A lysine on one of the target's strands, with arginines close by, marked the site for a 67-residue minibinder. The target was a UTRA domain-containing protein from Streptomyces xanthochromogenes. All structures and binding outcomes here were computed, and none was measured in the lab.

Target sequence: MVRMTKTRARGGLASLLKVPLHSPLSELLCVGYEGDSPHSLIRVSVPRDLAPINLQAEVPCWGSVETALAEVRPALADTQETVAARLPTRSEAATLRISTTLAVLAITRVLTDITVRVAEAAHLDLPGDRANALFTTHRTTPGRPAQR

Starting binder: SPYFTKEEMSYVTEDASDDAKAYLKRNGYKSKKFKLKFKPNEDGTLTVYVYSDKGEYLFYEIWKPPQ

The predicted pose of the binder on its target:
């Protein structure tokens, strides 16, 4: 289930989204489950001109929201992800049904479109005892010069 | 709402009023009049209920203080 809230940009969110202070935003909150057990907390912030009014709290799942957004915004070009460890807030711990002493893998994801506009910023919290991040690096052939 | 400043409540009122007007137009209402009801929630959010001028419930929004 996706919960939608409305807010205006301030501080860190304004900086991440590269929008003026007080810019109108929509926030989408999703809790991912494995069976009855919550395993992820995802908060997505979108400039409201990219999140039409018909994307209200009635949206049944994240896939429907992504499809609707893709219909109204430019193609995405870049993803930047920052990965950190921290303790959850009390609210986060209650939502994930974890101890406040269990660290979470906190991922900040920033999506930039082909017009170089930040389309959304996401904050993902994953319980540290059951989440992994896999990084794969492909290497160039040794001795092969790069073309300019 | 104890979690929203006066300035923040002005933003909520402005934006929710724009949403109410759009809803009335989109759904073929002749009147542009509406009423807003605010309910502070324990988690710091604010529920905004939107009614027609005849008291018909139309829709709601949930607002979060600026972040």
């Amino acid at each position: 289930m996706v919960r939608m809230t409305k807010t205006r940009a301030r501080g860190g969110l304004a900086s991440l989204l590269k929008v003026p202070l007080h810019s109108p935003l929509s926030e989408l909150l999703c809790v991912g489950y494995e069976g009855d057990s919550p395993h992820s907390l995802i908060r997505v912030s979108v400039p409201r001109d990219l999140a039409p009014i018909n994307l209200q709290a009635e949206v049944p799942c994240w896939g429907s929201v992504e499809t609707a957004l893709a219909e109204v915004r430019p193609a995405l070009a870049d993803t930047q992800e920052t990965v950190a460890a921290r303790l959850p807030t009390r609210s986060e711990a209650a939502t994930l049904r974890i101890s406040t002493t269990l660290a979470v893998l906190a991922i900040t994801r920033v999506l930039t479109d082909i017009t170089v506009r930040v389309a959304e910023a996401a904050h993902l919290d994953l319980p540290g005892d059951r989440a992994n991040a896999l990084f794969t690096t492909h290497r160039t052939t040794p001795g092969r010069p790069a073309q300019r | 709402s104890p979690y929203f400043t006066k300035e923040e409540m002005s933003y909520v009122t402005e934006d929710a009023s724009d949403d109410a007007k759009a809803y009335l137009k989109r759904n073929g209402y002749k009147s542009k009049k509406f009423k807003l009801k605010f309910k502070p929630n324990e988690d710091g959010t604010l529920t905004v209920y939107v009614y027609s001028d005849k008291g018909e419930y139309l829709f709601y929004e949930i607002w979060k203080p600026p972040q």

That lysine, target K6, paired its backbone with I62 and K64 in the binder's third strand and formed salt bridges with binder D19 and E61. The binder's helix reached target R8, R10, H22 and R48. Each design was compared with the parent sequence, meaning the best one so far.

It seemed that E7A, E14Q, D15G and Q67E together left predicted affinity much lower. Binder E7 and E14 had only grazed the target, but D15 had formed salt bridges with target R8 and R48, which glycine could not replace. Position 67 left target L13 and put a negative charge near target E27. Both effects plausibly hurt, though neither was isolated.

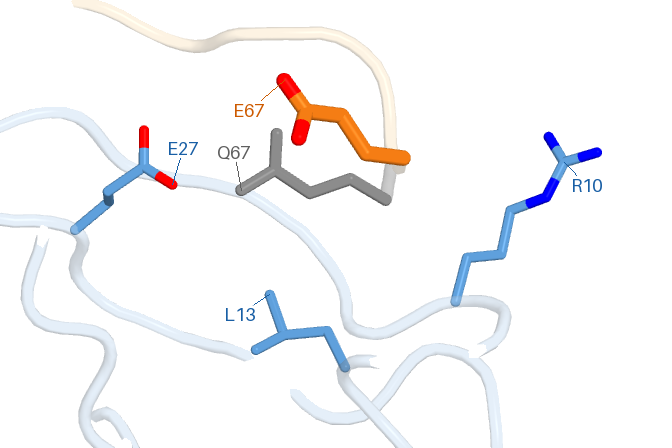
Q67E is shown with target R10, L13 and E27, the old side chain in gray, the new in orange and target residues in blue. The close-ups each come from a single predicted structure, whose polar contacts are dashed; some don't hold up in repeat predictions, and the text doesn't count them.

With E7D, D15P, D43E and E61D, modelled binding suffered greatly. No reliable pose emerged, so the new contacts were unknown. Proline removed the acid at binder position 15 and may have strained the helix, while the changes at 43 and 61 altered the reach of acids paired with target R3 and K6.

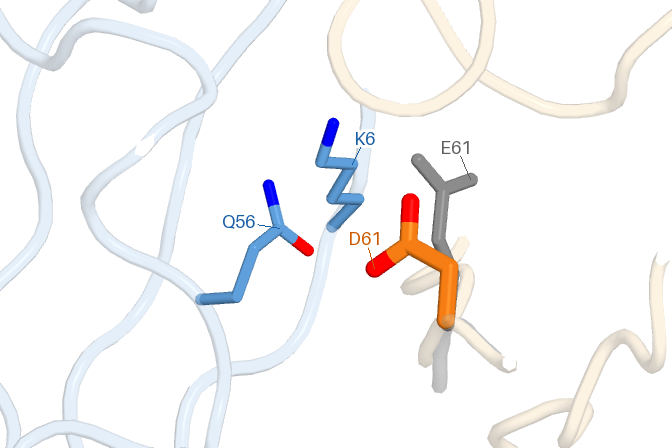
E61D is overlaid on the parent's pose, with target K6 and Q56.

Following E8Q, D15E and W63D, the binder was predicted to bind more weakly. It adopted a different pose. Position 8 lost its salt bridge with target R10, and E15 paired with target K6 and R48 instead of R8 and R48. Binder D63 picked up R10, but perhaps could not make up for the broad ring that had rested on target K6, T7 and R48.

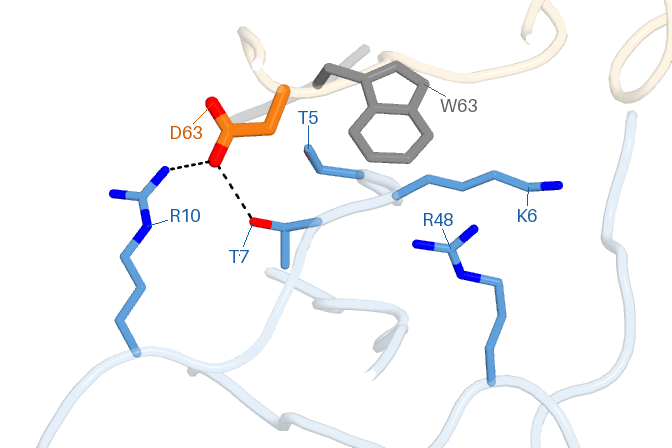
W63D is shown with target T5, K6, T7, R10 and R48.

Relative to the parent sequence, P65Q strengthened the computed association, and it was carried forward. Both residues made the same backbone hydrogen bond to target T7, so their contacts did not explain the gain. Removing proline may have let the binder's tail settle more comfortably.

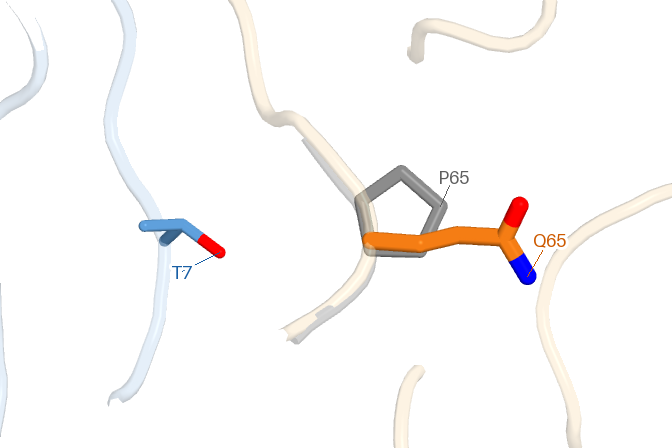
P65Q is shown with target T7.

Given E14Y, D15V, K64H and P66K, the binder was expected to bind far worse. Its placement became uncertain. The changes removed two helix acids that had paired with target R8, a lysine that had paired with target E27, and a proline resting on target R10. Losing so much charge pairing was a likely cause.

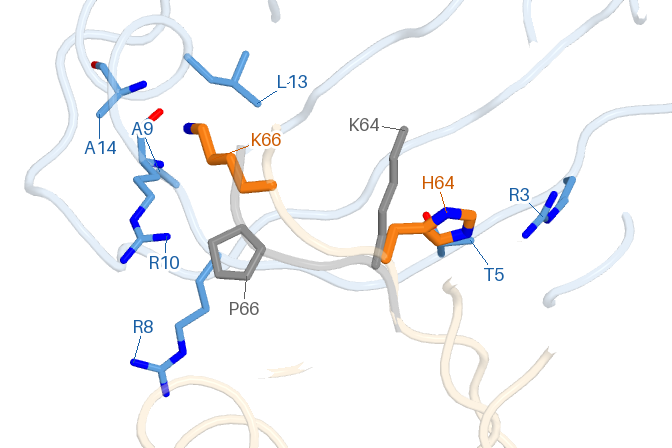
K64H and P66K are overlaid on the parent's pose, with target residues including T5, R8 and R10.

R26E, D43Y and E61I appeared to leave computed affinity far lower. Binder position 26 lost a faint contact with target I53, and the salt bridges from 43 and 61 to target R3 and K6 disappeared. In a shifted pose, I61 lay against target L55, apparently a poor exchange.

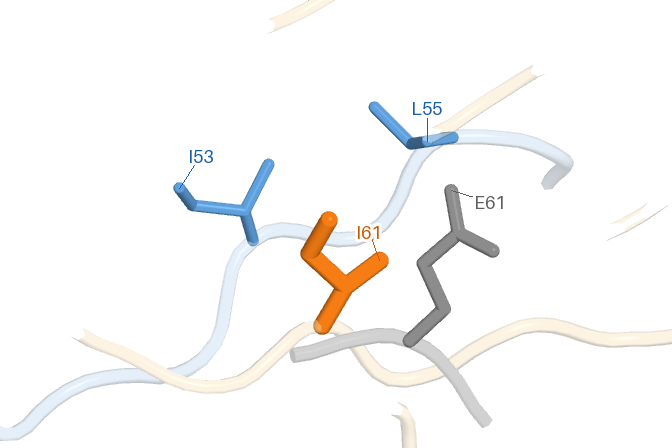
E61I is shown with target I53 and L55, the old binder overlaid on the new pose.

As for E61L alone, predicted binding suffered. Leucine still lay against target K6 but offered no salt bridge, and binder Q67 lost its contacts with target L13 and E27. Nonpolar contact with the lysine seemed insufficient here.

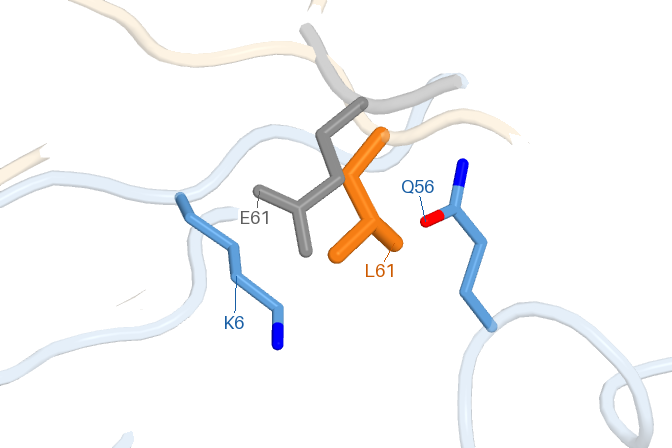
E61L is shown with target K6 and Q56.

After Y11W, the binder was predicted to bind about as strongly as before, and the parent was retained. Tryptophan in the helix covered target R8 and H22 just as tyrosine had. Either flat ring could suit the faces of arginine and histidine.

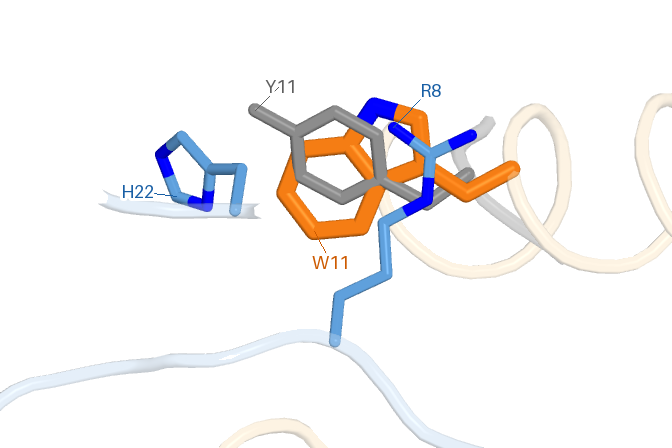
Y11W is shown with target R8 and H22.

Against the same parent, Y11E weakened the modelled association. Glutamate touched target R8 and hydrogen-bonded to target H22, while binder Q67 again lost its contacts. This suggested that an aromatic surface served position 11 better than a negative charge, even beside an arginine.

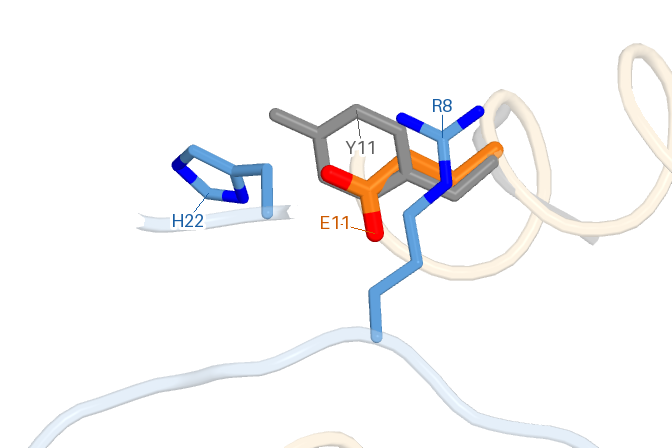
Y11E is shown with target R8 and H22.

If given E7Q, E61Y and K64Q, the binder was likely to bind much worse, by prediction. No dependable complex was obtained. Binder E7 had scarcely met target H22, so the likelier causes lay in the third strand, which gave up the charges that paired with target K6 and E27.

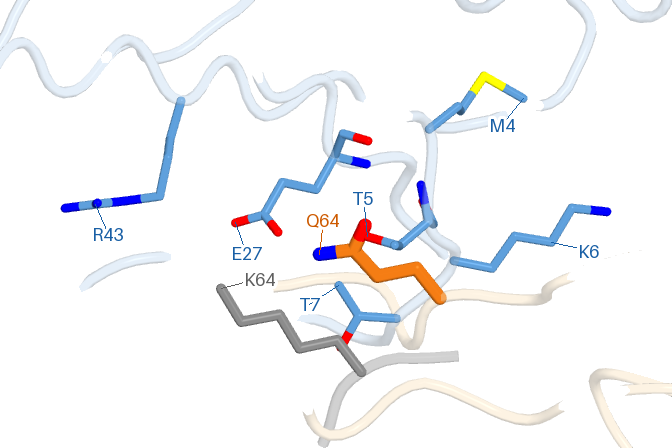
K64Q is overlaid on the parent's pose, with target residues including K6, T7, E27 and R43.

It seemed that Y11W, I62W and W63H raised predicted affinity, and this design became the parent sequence. Binder I62 had rested on target T5, whereas W62 spread across target R3, T5, A57 and E58 and kept the backbone bond to K6. Binder H63 touched only K6, and W11 kept tyrosine's partners. Binder D15 and D19 gained interactions with target R48, and binder R26 with target N54. Since Y11W alone had been neutral, the strand changes probably mattered more, though their shares were unresolved.

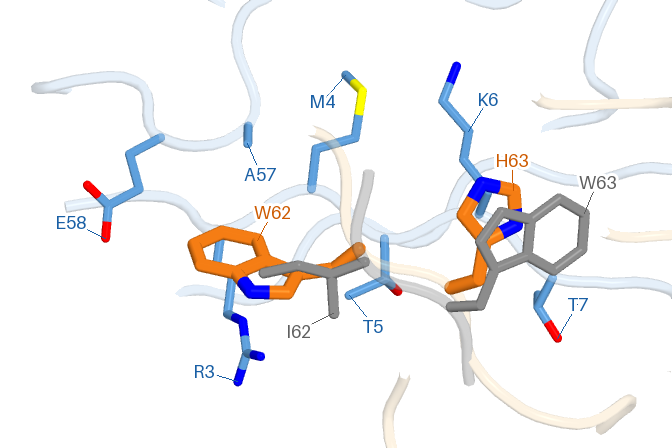
I62W and W63H are shown with target R3, M4, T5, K6, T7, A57 and E58.

When E61L was tried in this new parent, computed binding suffered badly. Binder E61 had been resting on target K6, but leucine found no lasting partner. The recent gains at target R48 and N54 vanished, although binder E8 paired with target R10. Glutamate thus seemed to help position the binder even without its own salt bridge.

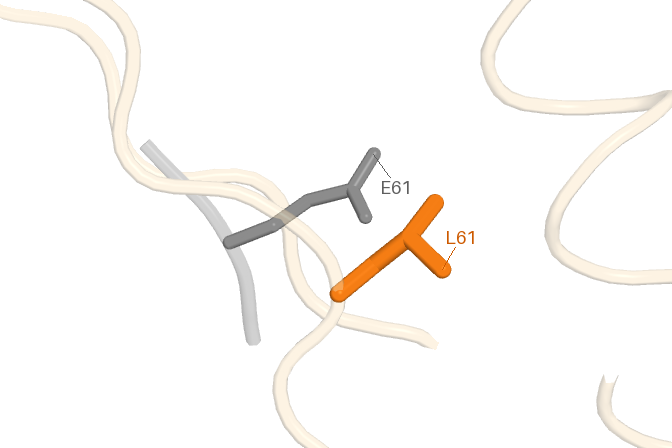
E61L is shown with the old binder overlaid on the new pose and no target residue near enough to draw.

Following A22I, the binder was expected to bind far more weakly. Alanine in the helix had made no regular contact, and isoleucine reached target I53. However, the pose shifted: binder E61 now paired its backbone with target K6, while binder R26, D43 and Y60 lost target N54, R3 and A57, respectively. In this background, the added bulk apparently displaced more than it contributed.

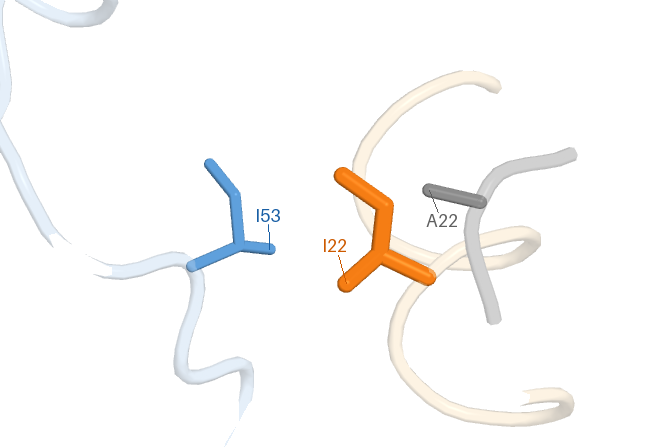
A22I is shown with target I53.

Relative to the parent sequence, E8G, D43G, Y60P and E61D greatly weakened the predicted association. The binder could not be placed with confidence. Its E8 had lacked a stable partner, but D43, Y60 and E61 had engaged target R3, A57 and K6. Proline lacks a backbone NH and may also have disrupted the third strand.

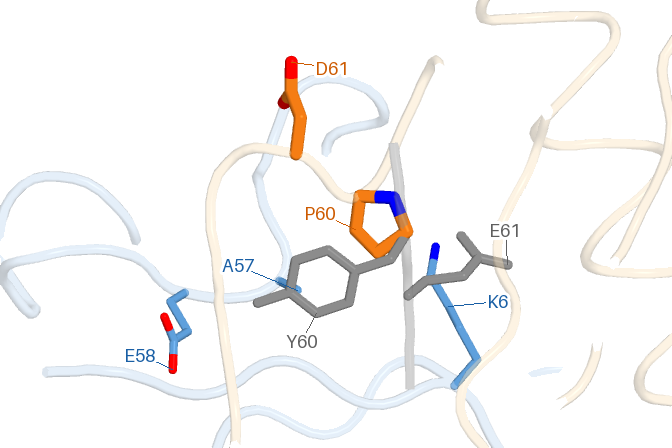
Y60P and E61D are overlaid on the parent's pose, with target K6, A57 and E58.

Given P2N, T13I, A22I and V50A, the binder was predicted to bind better, and all four changes were kept. Only I22 touched the target, again at I53, while binder D15 lost its salt bridge with target R48. Because A22I alone had fared badly, one or more of its companions probably adjusted the binder's fold to accommodate it. The contacts did not reveal which.

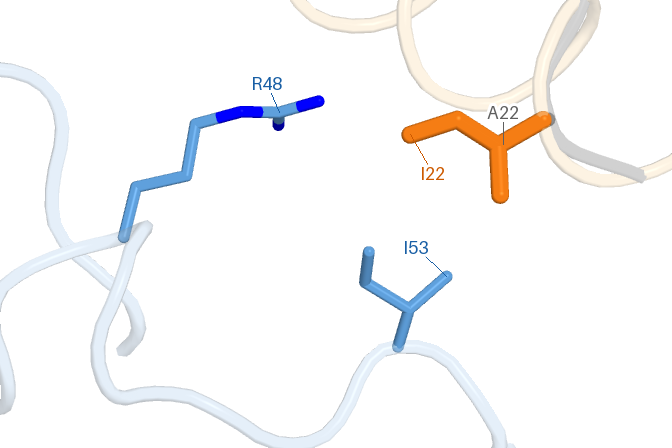
A22I is shown with target R48 and I53.

W11Y, D19E and Q65M appeared to lower modelled affinity, so the parent sequence stood. Binder positions 11 and 65 kept their contacts, but E19 paired only with target K6, where aspartate had also held target R48. Binder R26 left target I53, and salt bridges gained by binder E8 and D15 did not seem to compensate. The longer acid was a plausible cause, but was not tested alone.

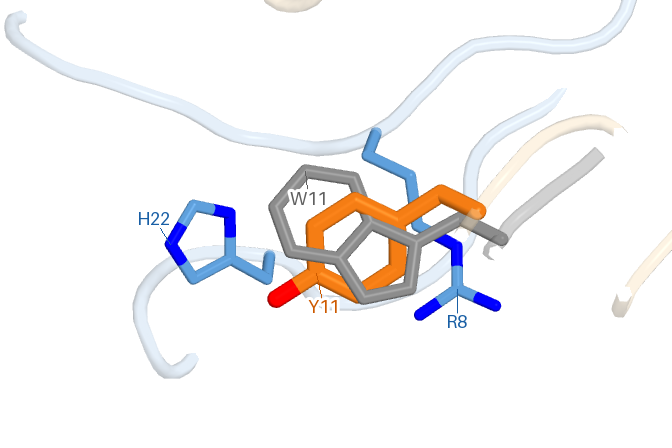
W11Y is shown with target R8 and H22.

The best design overall carried P2N, Y11W, T13I, A22I, V50A, I62W, W63H and P65Q. It had a confidently modelled interface and was predicted to bind far better than the start.

Best binder: SNYFTKEEMSWVIEDASDDAKIYLKRNGYKSKKFKLKFKPNEDGTLTVYAYSDKGEYLFYEWHKQPQ

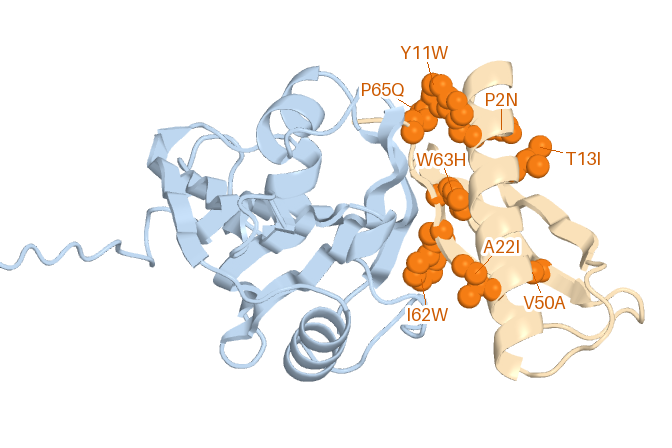
The whole final complex is shown with the target in pale blue, the binder in pale orange and side chains that differ from the start as orange spheres.

For this target, the predictions favored a binder strand paired through positions 62 and 64 with the backbone of target K6, followed by a tail, with glutamine at 65, running along target T7 and R8. That strand did best with glutamate at 61, tryptophan at 62 beside histidine at 63, and lysine at 64 facing target E27. The helix called for an aromatic ring at 11 against target R8 and H22. Acids at binder positions 14, 15, 19 and 43 matched target R8, K6, R48 and R3, although their value was inferred from combined changes.

Isoleucine at binder position 22, against target I53, was favored only with accompanying changes elsewhere in the fold. The predictions argued against leucine at 61, glutamate at 11 and removing several charge pairs at once, and more tentatively against proline within the helix or the pairing strand.